Engineer: The surface our minibinder covers is a largely helical, hydrophobic stretch of an HTH-type transcriptional regulator, with some polar and charged side chains mixed in.

The target sequence is: MASADAAVRDAQDRFIAAWAQMGSAWGIPRTMAEVHALLYIHGEAMNTDDVMARLAVSRGNVSMTLRALVDWGIVFRVHHRGDRKDYFVAEQDVWKLFRTIIRERKKREFDPLLDALRDCRDLGGAARAPAGREHTARVDELLDFIEMVDRISERFISPTGIGLQVAARLLGKVS

The starting binder, 69 residues long, is: SFYYTFRLLEELRDFFRNGRNPEKALRDFRELLREFEEDRRRNGPSLGDLFFRYLSFLFFIYVVVVANQ

Predicted structure:
Amino acid sequence: MASADAAVRDAQDRFIAAWAQMGSAWGIPRTMAEVHALLYIHGEAMNTDDVMARLAVSRGNVSMTLRALVDWGIVFRVHHRGDRKDYFVAEQDVWKLFRTIIRERKKREFDPLLDALRDCRDLGGAARAPAGREHTARVDELLDFIEMVDRISERFISPTGIGLQVAARLLGKVS
Amino acid sequence: SFYYTFRLLEELRDFFRNGRNPEKALRDFRELLREFEEDRRRNGPSLGDLFFRYLSFLFFIYVVVVANQ
């Protein structure tokens, strides 16, 4: 008697909420995480109106969010014959999905911060005073660690299976 | 501040020293994320937050990948 469709919808809503909750700690905008999670768990292409109805989010917000997801490379536009509306489908290969996300976060967030730290080190080194040398030593210690994270990231991004094994060894050496 | 980054490093060290238990690692990791999120809500952003968010994402992926091999 209880609707199987209602039970599936409830399970999907819990997945979307859980994904959005986890993404919050990683700095992912809530609507972006919700739309992505919906497209992933739904599994079939959805247009903007479908997403709006399912998440009760405005057209403007959904449209901007779908554009961002496509720019990140984790959602793709698809065309349905005889339909003028754009449809969207999420990447279903979990390894490819996470590799793409790591690549994008590295480019957008991590690399600029690493560059800023290198600049900070170079400024302190120019002072030549004891305080400048101590500053440089502290920054160098941090940079050694952060540059190890950079090497691990590159192994995760690698399209070969060897990248996973190398990443595991590098993470094992962080002690 | 890099406080949460160093907290995460302790969880990584524990994972490798204590038998690589993915279930325990994920439980401890989720608790750390909850603490971080509450601290940021209470105290606002800090300079080290991007490193923590990025590193914690990598650690999550690593544990999930290793657990499924």
């Amino acid at each position: 008697m209880a609707s199987a469709d209602a039970a599936v919808r409830d399970a999907q809503d819990r997945f979307i909420a859980a994904w959005a909750q986890m993404g919050s700690a990683w700095g992912i905008p809530r609507t972006m995480a919700e739309v992505h999670a919906l497209l992933y768990i739904h599994g079939e292409a959805m247009n903007t109106d479908d997403v709006m109805a399912r998440l009760a989010v405005s057209r403007g917000n959904v449209s901007m969010t779908l554009r961002a997801l496509v720019d990140w490379g984790i959602v793709f536009r698809v065309h349905h014959r005889g339909d003028r509306k754009d449809y969207f489908v999420a990447e279903q290969d979990v390894w490819k999905l996470f590799r793409t996300i790591i690549r994008e976060r590295k480019k957008r967030e991590f690399d600029p911060l690493l560059d800023a730290l290198r600049d900070c080190r170079d400024l302190g080194g120019a002072a030549r005073a004891p305080a400048g040398r101590e500053h440089t030593a502290r920054v160098d210690e941090l940079l050694d660690f952060i540059e190890m994270v950079d090497r691990i990231s590159e192994r995760f991004i690698s399209p070969t299976g060897i990248g996973l094994q190398v990443a595991a060894r590098l993470l094992g050496k962080v002690s | 501040s890099f406080y949460y980054t160093f907290r995460l490093l302790e969880e990584l060290r524990d994972f490798f020293r204590n038998g690589r238990n993915p279930e325990k690692a994920l439980r401890d990791f989720r608790e750390l994320l909850r603490e971080f999120e509450e601290d940021r809500r209470r105290n606002g952003p800090s300079l080290g937050d991007l490193f923590f968010r990025y590193l914690s994402f990598l650690f999550f992926i690593y544990v999930v990948v290793v657990a499924n091999q």

Analyst: All the structures and binding effects we discuss are inferred by computation, and none is measured. Each trial is compared with the parent sequence, meaning the best design up to that point.

Engineer: Binder Glu37, in helix 2, hydrogen-bonds to target Ser24. Is Glu37Thr favourable or unfavourable for binding?

Analyst: Neither; it is predicted to be neutral, so Glu37 stays. Threonine loses the bond and only grazes target Ala25, which suggests that the bond contributes little.

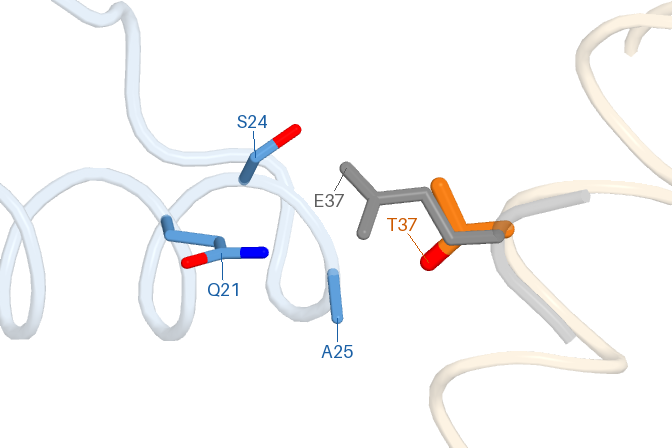
Glu37Thr is shown near target Gln21, Ser24 and Ala25, with the old side chain gray, the new one orange and target residues blue. The close-ups each come from a single predicted structure, whose polar contacts are dashed; the discussion ignores those that don't recur across predictions.

Engineer: Binder Arg53, in helix 3, hydrogen-bonds to the backbone of target Ala25 and lies against Ala25, Trp26 and Gly27. What affinity change is expected for Arg53Val?

Analyst: A predicted decrease, so we keep arginine. No reliable bound arrangement emerges, but valine's short, nonpolar side chain could not supply that hydrogen bond, which may explain the loss.

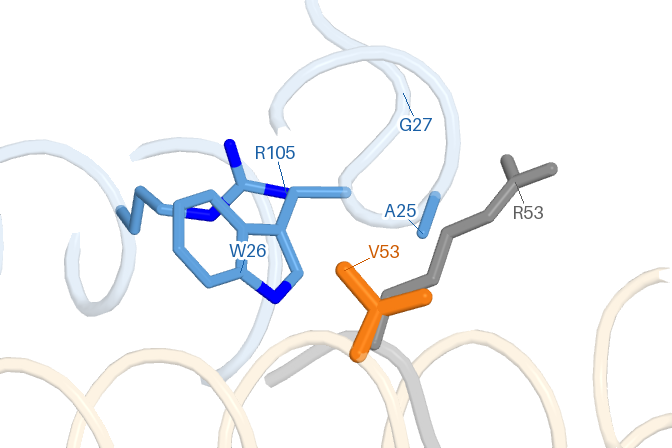
Arg53Val is shown with target Ala25, Trp26, Gly27 and Arg105.

Engineer: Binder Val65, late in helix 3, touches target Trp95. What does Val65Tyr do to binding?

Analyst: It enhances predicted binding and enters the parent sequence. Tyrosine retains target Trp95 and also reaches Leu164, so its ring probably covers more hydrophobic surface.

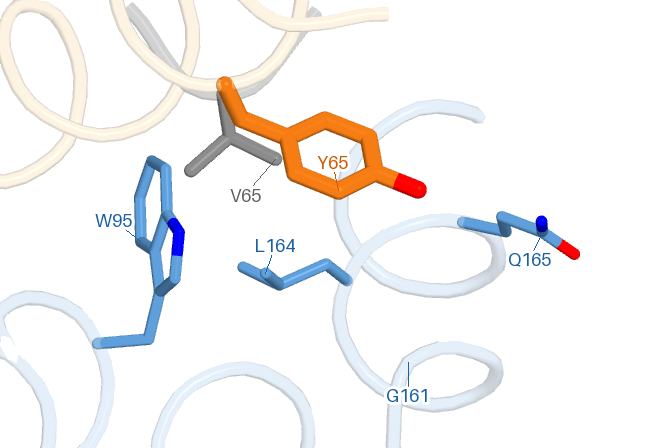
Val65Tyr is shown with target Trp95, Gly161, Leu164 and Gln165.

Engineer: Binder Phe57, midway along helix 3, sits against target Trp26, Ile101 and Ile102. Is Phe57Arg favourable or unfavourable?

Analyst: Strongly unfavourable in the prediction, so Phe57 remains. The variant cannot be placed on the target with confidence. Burying a charge among those nonpolar side chains is likely to be costly.

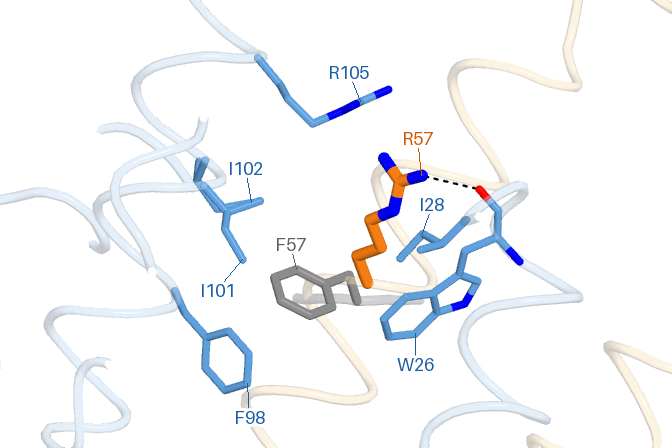
Phe57Arg is shown with target Trp26, Phe98, Ile101 and Ile102.

Engineer: Binder Phe51, early in helix 3, contacts target Phe110, Leu113 and Ile146. How should affinity change with Phe51Leu?

Analyst: An increase is expected, and Leu51 is carried forward. It keeps target Leu113 and Ile146 but gives up Phe110, while binder Leu12 gains target Ser175. A smaller hydrophobic side chain may let the binder settle more comfortably.

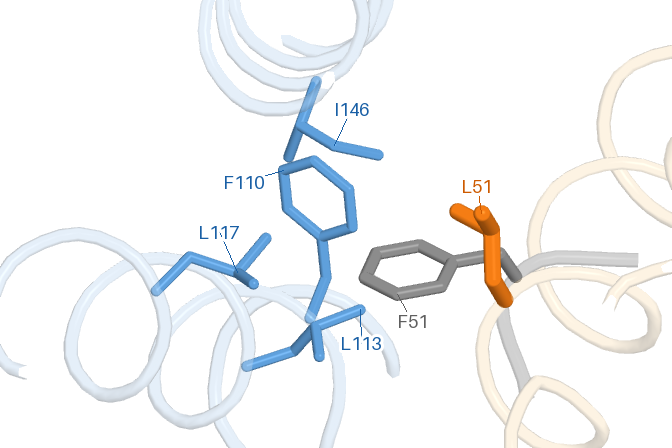
Phe51Leu is shown with target Phe110, Leu113, Leu117 and Ile146.

Engineer: In this parent sequence, binder Arg53 bonds to the target's Ala25 backbone and touches Trp26 and Gly27. Explain what Arg53Gln does.

Analyst: It leaves computed binding about unchanged, and arginine stays. Glutamine preserves the backbone bond and the contact with target Trp26. Taken with valine's result, that suggests reach and hydrogen bonding matter more here than positive charge.

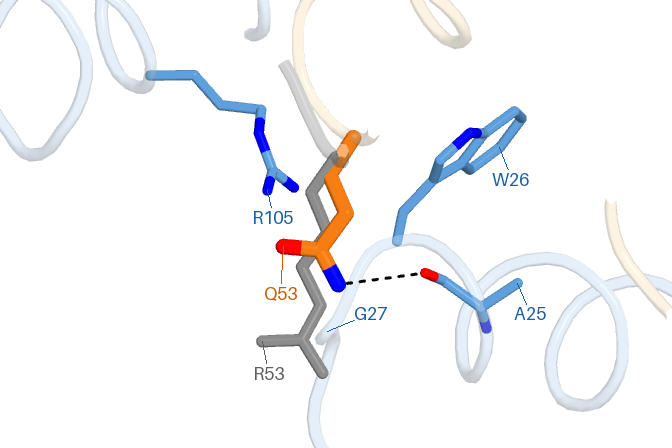
Arg53Gln is shown with target Ala25, Trp26, Gly27 and Arg105.

Engineer: Binder Ile61, in helix 3, rests on target Phe98, Ile102 and Phe156. Is Ile61Val favourable or unfavourable?

Analyst: Favourable, as modelled, and it joins the parent sequence. Valine keeps both target phenylalanines and lets go of Ile102. Elsewhere, binder Leu51, Phe60 and Val64 gain target Phe145, Trp19 and Phe98, respectively. Trimming one carbon may help the whole helix seat more closely.

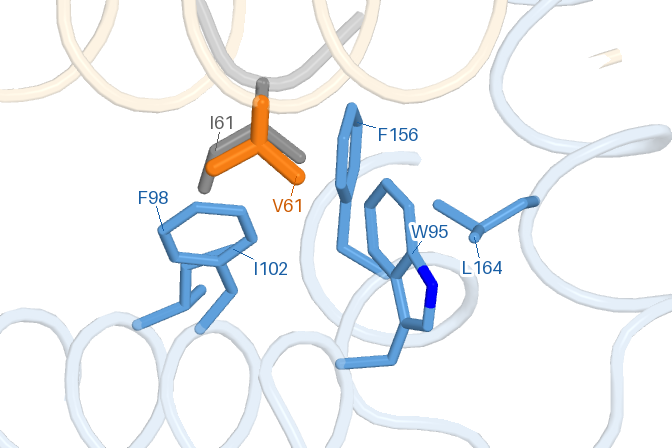
Ile61Val is shown with target Phe98, Ile102 and Phe156.

Engineer: Binder Ser56, also in helix 3, hydrogen-bonds to target Trp26. What is the expected affinity change for Ser56Val?

Analyst: A large predicted decrease, so serine is retained. Valine touches target Trp26 but cannot make the bond. Other contacts shift: binder Phe6 gains target Leu142, for example, while binder Leu12 loses target Leu171 and Ser175. This spot seems to need a small polar group, though the lost bond and the added bulk cannot be separated.

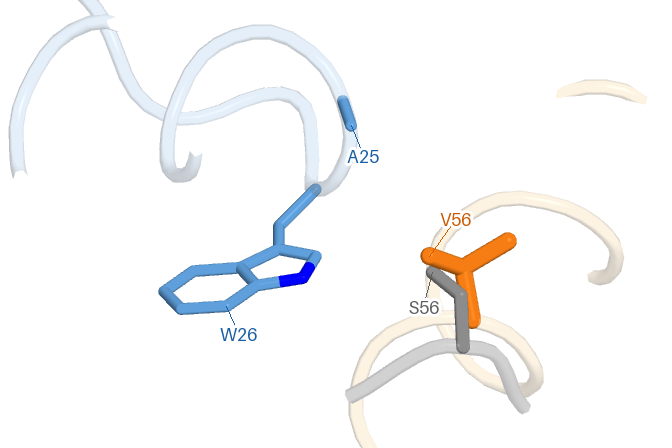
Ser56Val is shown with target Ala25 and Trp26.

Engineer: Binder Phe16, in helix 1, lies over target Leu171 and Gly172. How does Phe16Ile affect binding?

Analyst: Predicted binding is much the same, and Phe16 stays. Isoleucine meets target Gly172 and Ser175, while binder Leu12, Leu33 and Phe36 shed contacts. The aromatic ring appears dispensable here.

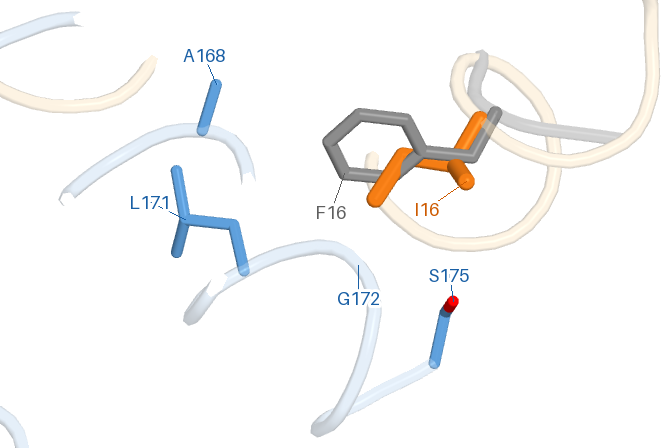
Phe16Ile is shown with target Ala168, Leu171, Gly172 and Ser175.

Engineer: Binder Leu51 now contacts target Phe145 and Ile146. Is Leu51Val favourable or unfavourable?

Analyst: Neither, by the prediction, so leucine remains. Valine keeps only target Ile146, and binder Leu55 also loses target Phe145. Gains elsewhere may compensate, including binder Thr5 against target Phe145 and binder Leu50 against target Phe110.

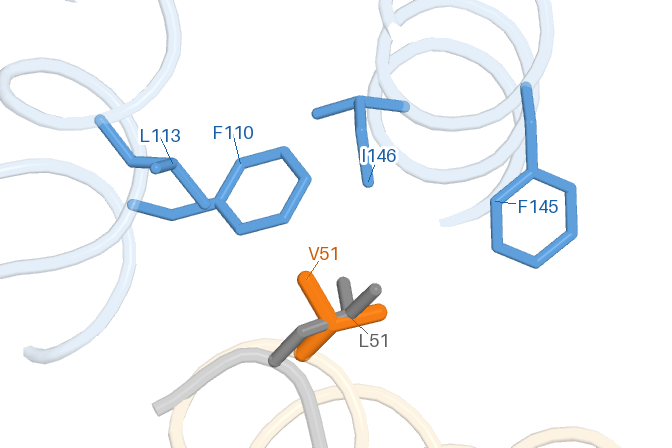
Leu51Val is shown with target Phe110, Leu113, Phe145 and Ile146.

Engineer: Binder Tyr65 leans on target Trp95 and Leu164. What happens to affinity with Tyr65Val?

Analyst: It is computed to fall sharply, so we keep tyrosine. Valine still touches both residues, and binder Phe36 loses target Ala25. Those contacts hardly explain so large a drop, but both comparisons at this position favor tyrosine, perhaps because it fills the space better.

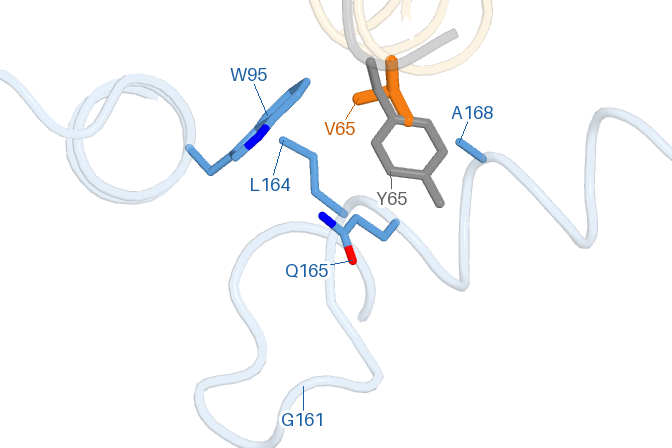
Tyr65Val is shown with target Trp95, Leu164 and Ala168.

Engineer: Binder Leu9, in helix 1, touches target Phe145. Explain what Leu9Val does to binding.

Analyst: It leaves modelled binding essentially unchanged and is not adopted. Valine still reaches target Phe145, with some contacts gained and others lost elsewhere. A shorter hydrophobic side chain seems sufficient.

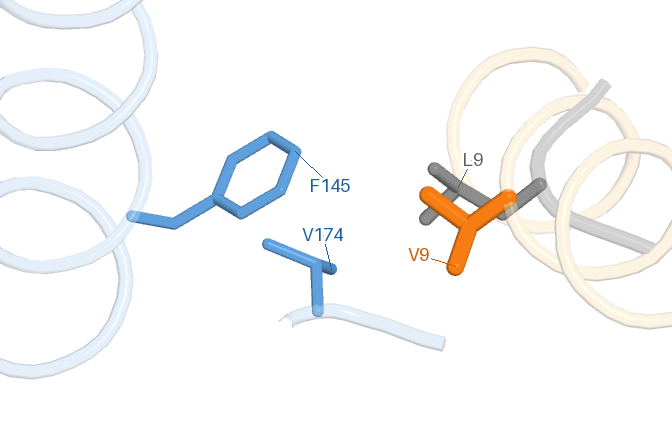
Leu9Val is shown with target Phe145 and Val174.

Engineer: One turn along, binder Leu12 meets target Leu171 and Ser175. Is Leu12Val favourable or unfavourable?

Analyst: It looks neutral in the prediction, and Leu12 stays. Valine holds the same partners, which may be why. Binder Phe29 and Leu33 lose target Met22, and binder Phe36 loses target Ala25, at no apparent cost.

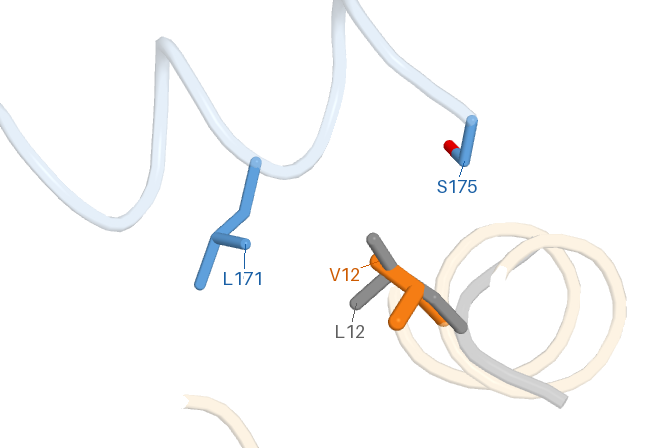
Leu12Val is shown with target Leu171 and Ser175.

Engineer: Binder Arg13, in helix 1, only brushes target Ser175. What affinity change is expected for Arg13Lys?

Analyst: None to speak of is predicted, so the parent sequence stands. Lysine rests against target Ser175, and a few other contacts shift. Exchanging one positive side chain for another at the rim probably matters little.

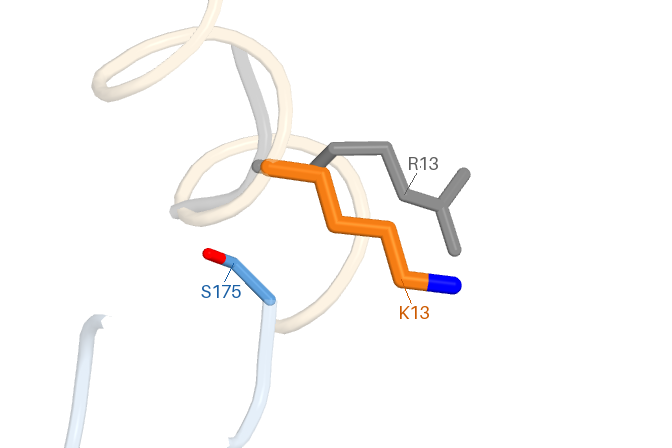
Arg13Lys is shown with target Ser175.

Engineer: Back at binder Leu51, against target Phe145 and Ile146, what does Leu51Arg do?

Analyst: It severely impairs predicted binding and is set aside. There is no dependable model of the complex to read contacts from. Since phenylalanine, leucine and valine are all accommodated, the likely problem is a charge in a hydrophobic patch.

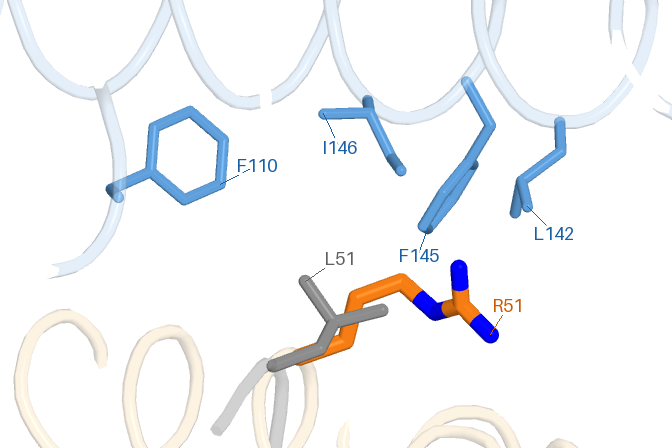
Leu51Arg is shown with target Phe110, Leu142, Phe145 and Ile146.

Engineer: Binder Tyr54, in helix 3, nestles among target Arg105, Lys106, Phe110 and Val149, and hydrogen-bonds to Ser153. Is Tyr54Glu favourable or unfavourable?

Analyst: Highly unfavourable, as computed, so tyrosine stays. Glutamate forms a salt bridge with target Arg105 and still touches Phe110, but it loses the Ser153 bond and sits near the target's negatively charged Glu109. The salt bridge apparently cannot offset that repulsion and the loss of the ring.

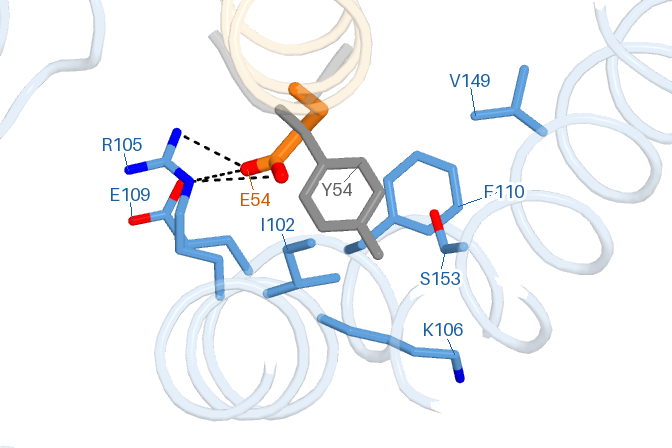
Tyr54Glu is shown with target Arg105, Glu109, Phe110 and Ser153.

Engineer: Binder Leu58, in helix 3, presses on target Ile102 and Phe156. How should affinity change with Leu58Lys?

Analyst: A decrease is expected, and Leu58 remains. Lysine keeps those partners, adding salt bridges to target Asp150 and Glu154 and a hydrogen bond to Ser153. However, binder Leu12, Phe29 and Leu51 lose contacts. Stripping water from the lysine may cost more than its new bonds return.

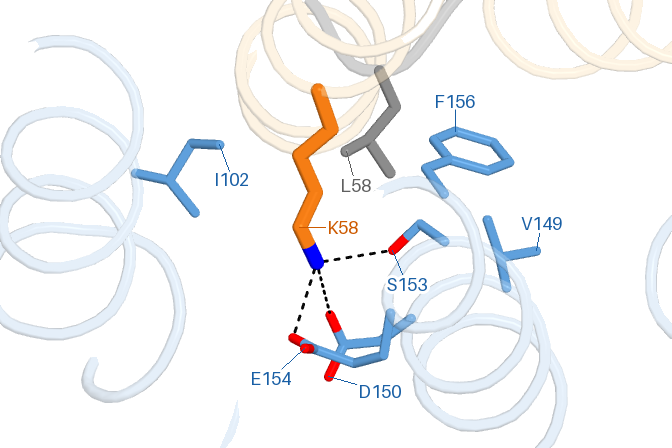
Leu58Lys is shown with target Ile102, Asp150, Ser153, Glu154 and Phe156.

Engineer: Binder Arg30, in helix 2, just skims target Ala18, Gln21 and Met22. Explain what Arg30Tyr does to binding.

Analyst: It leaves predicted binding about where it is, so Arg30 stays. Tyrosine settles against target Met22, but extra packing at this edge seems to add little.

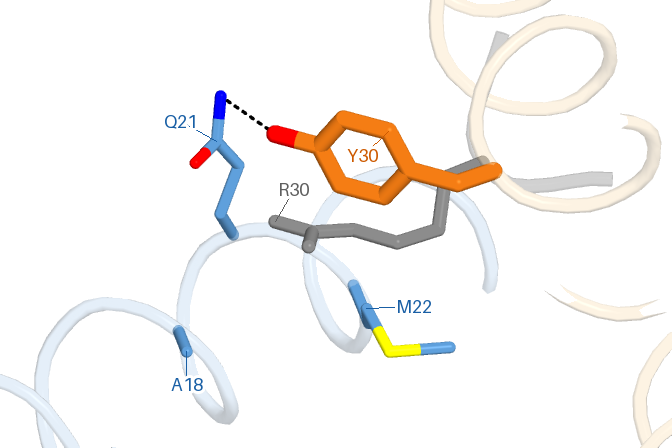
Arg30Tyr is shown with target Ala18, Gln21 and Met22.

Engineer: Which design comes out best overall?

Analyst: The one carrying the substitutions Phe51Leu, Ile61Val and Val65Tyr. It is predicted to bind far better than the starting design, and its interface is modelled with confidence.

Its sequence is: SFYYTFRLLEELRDFFRNGRNPEKALRDFRELLREFEEDRRRNGPSLGDLLFRYLSFLFFVYVVYVANQ

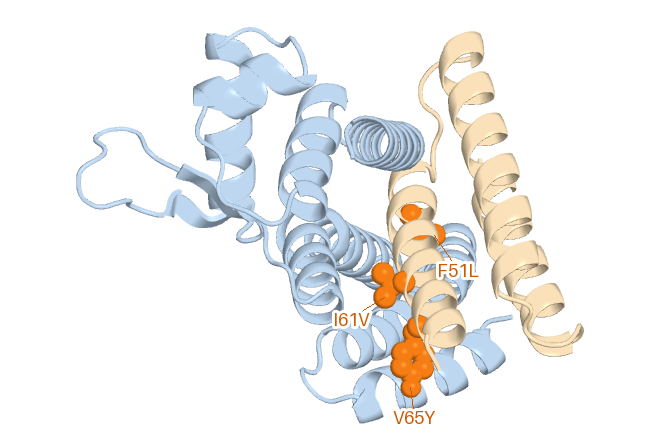
The whole final complex is shown with the target pale blue, the binder pale orange and the side chains that differ from the start as orange spheres.

Engineer: What does this target want from a binder?

Analyst: The predictions favor an interface carried by a mostly hydrophobic helix 3. Binder Phe57 and Leu58 cover the target's Trp26, Ile101, Ile102 and Phe156. Size preferences differ along the binder helix: leucine or valine at 51, compact valine at 61, and the larger tyrosine at 65 against target Trp95 and Leu164.

They also favor well-placed hydrogen bonds: binder Tyr54 to target Ser153, the binder's small Ser56 to target Trp26, and arginine or glutamine at binder position 53 to the target's Ala25 backbone. Helices 1 and 2 tolerate the substitutions tried there, without gaining from them.

What the predictions argue against is valine at binder position 53 or 56, and charged side chains like those tried at 51, 54, 57 and 58, even where a salt bridge is within reach.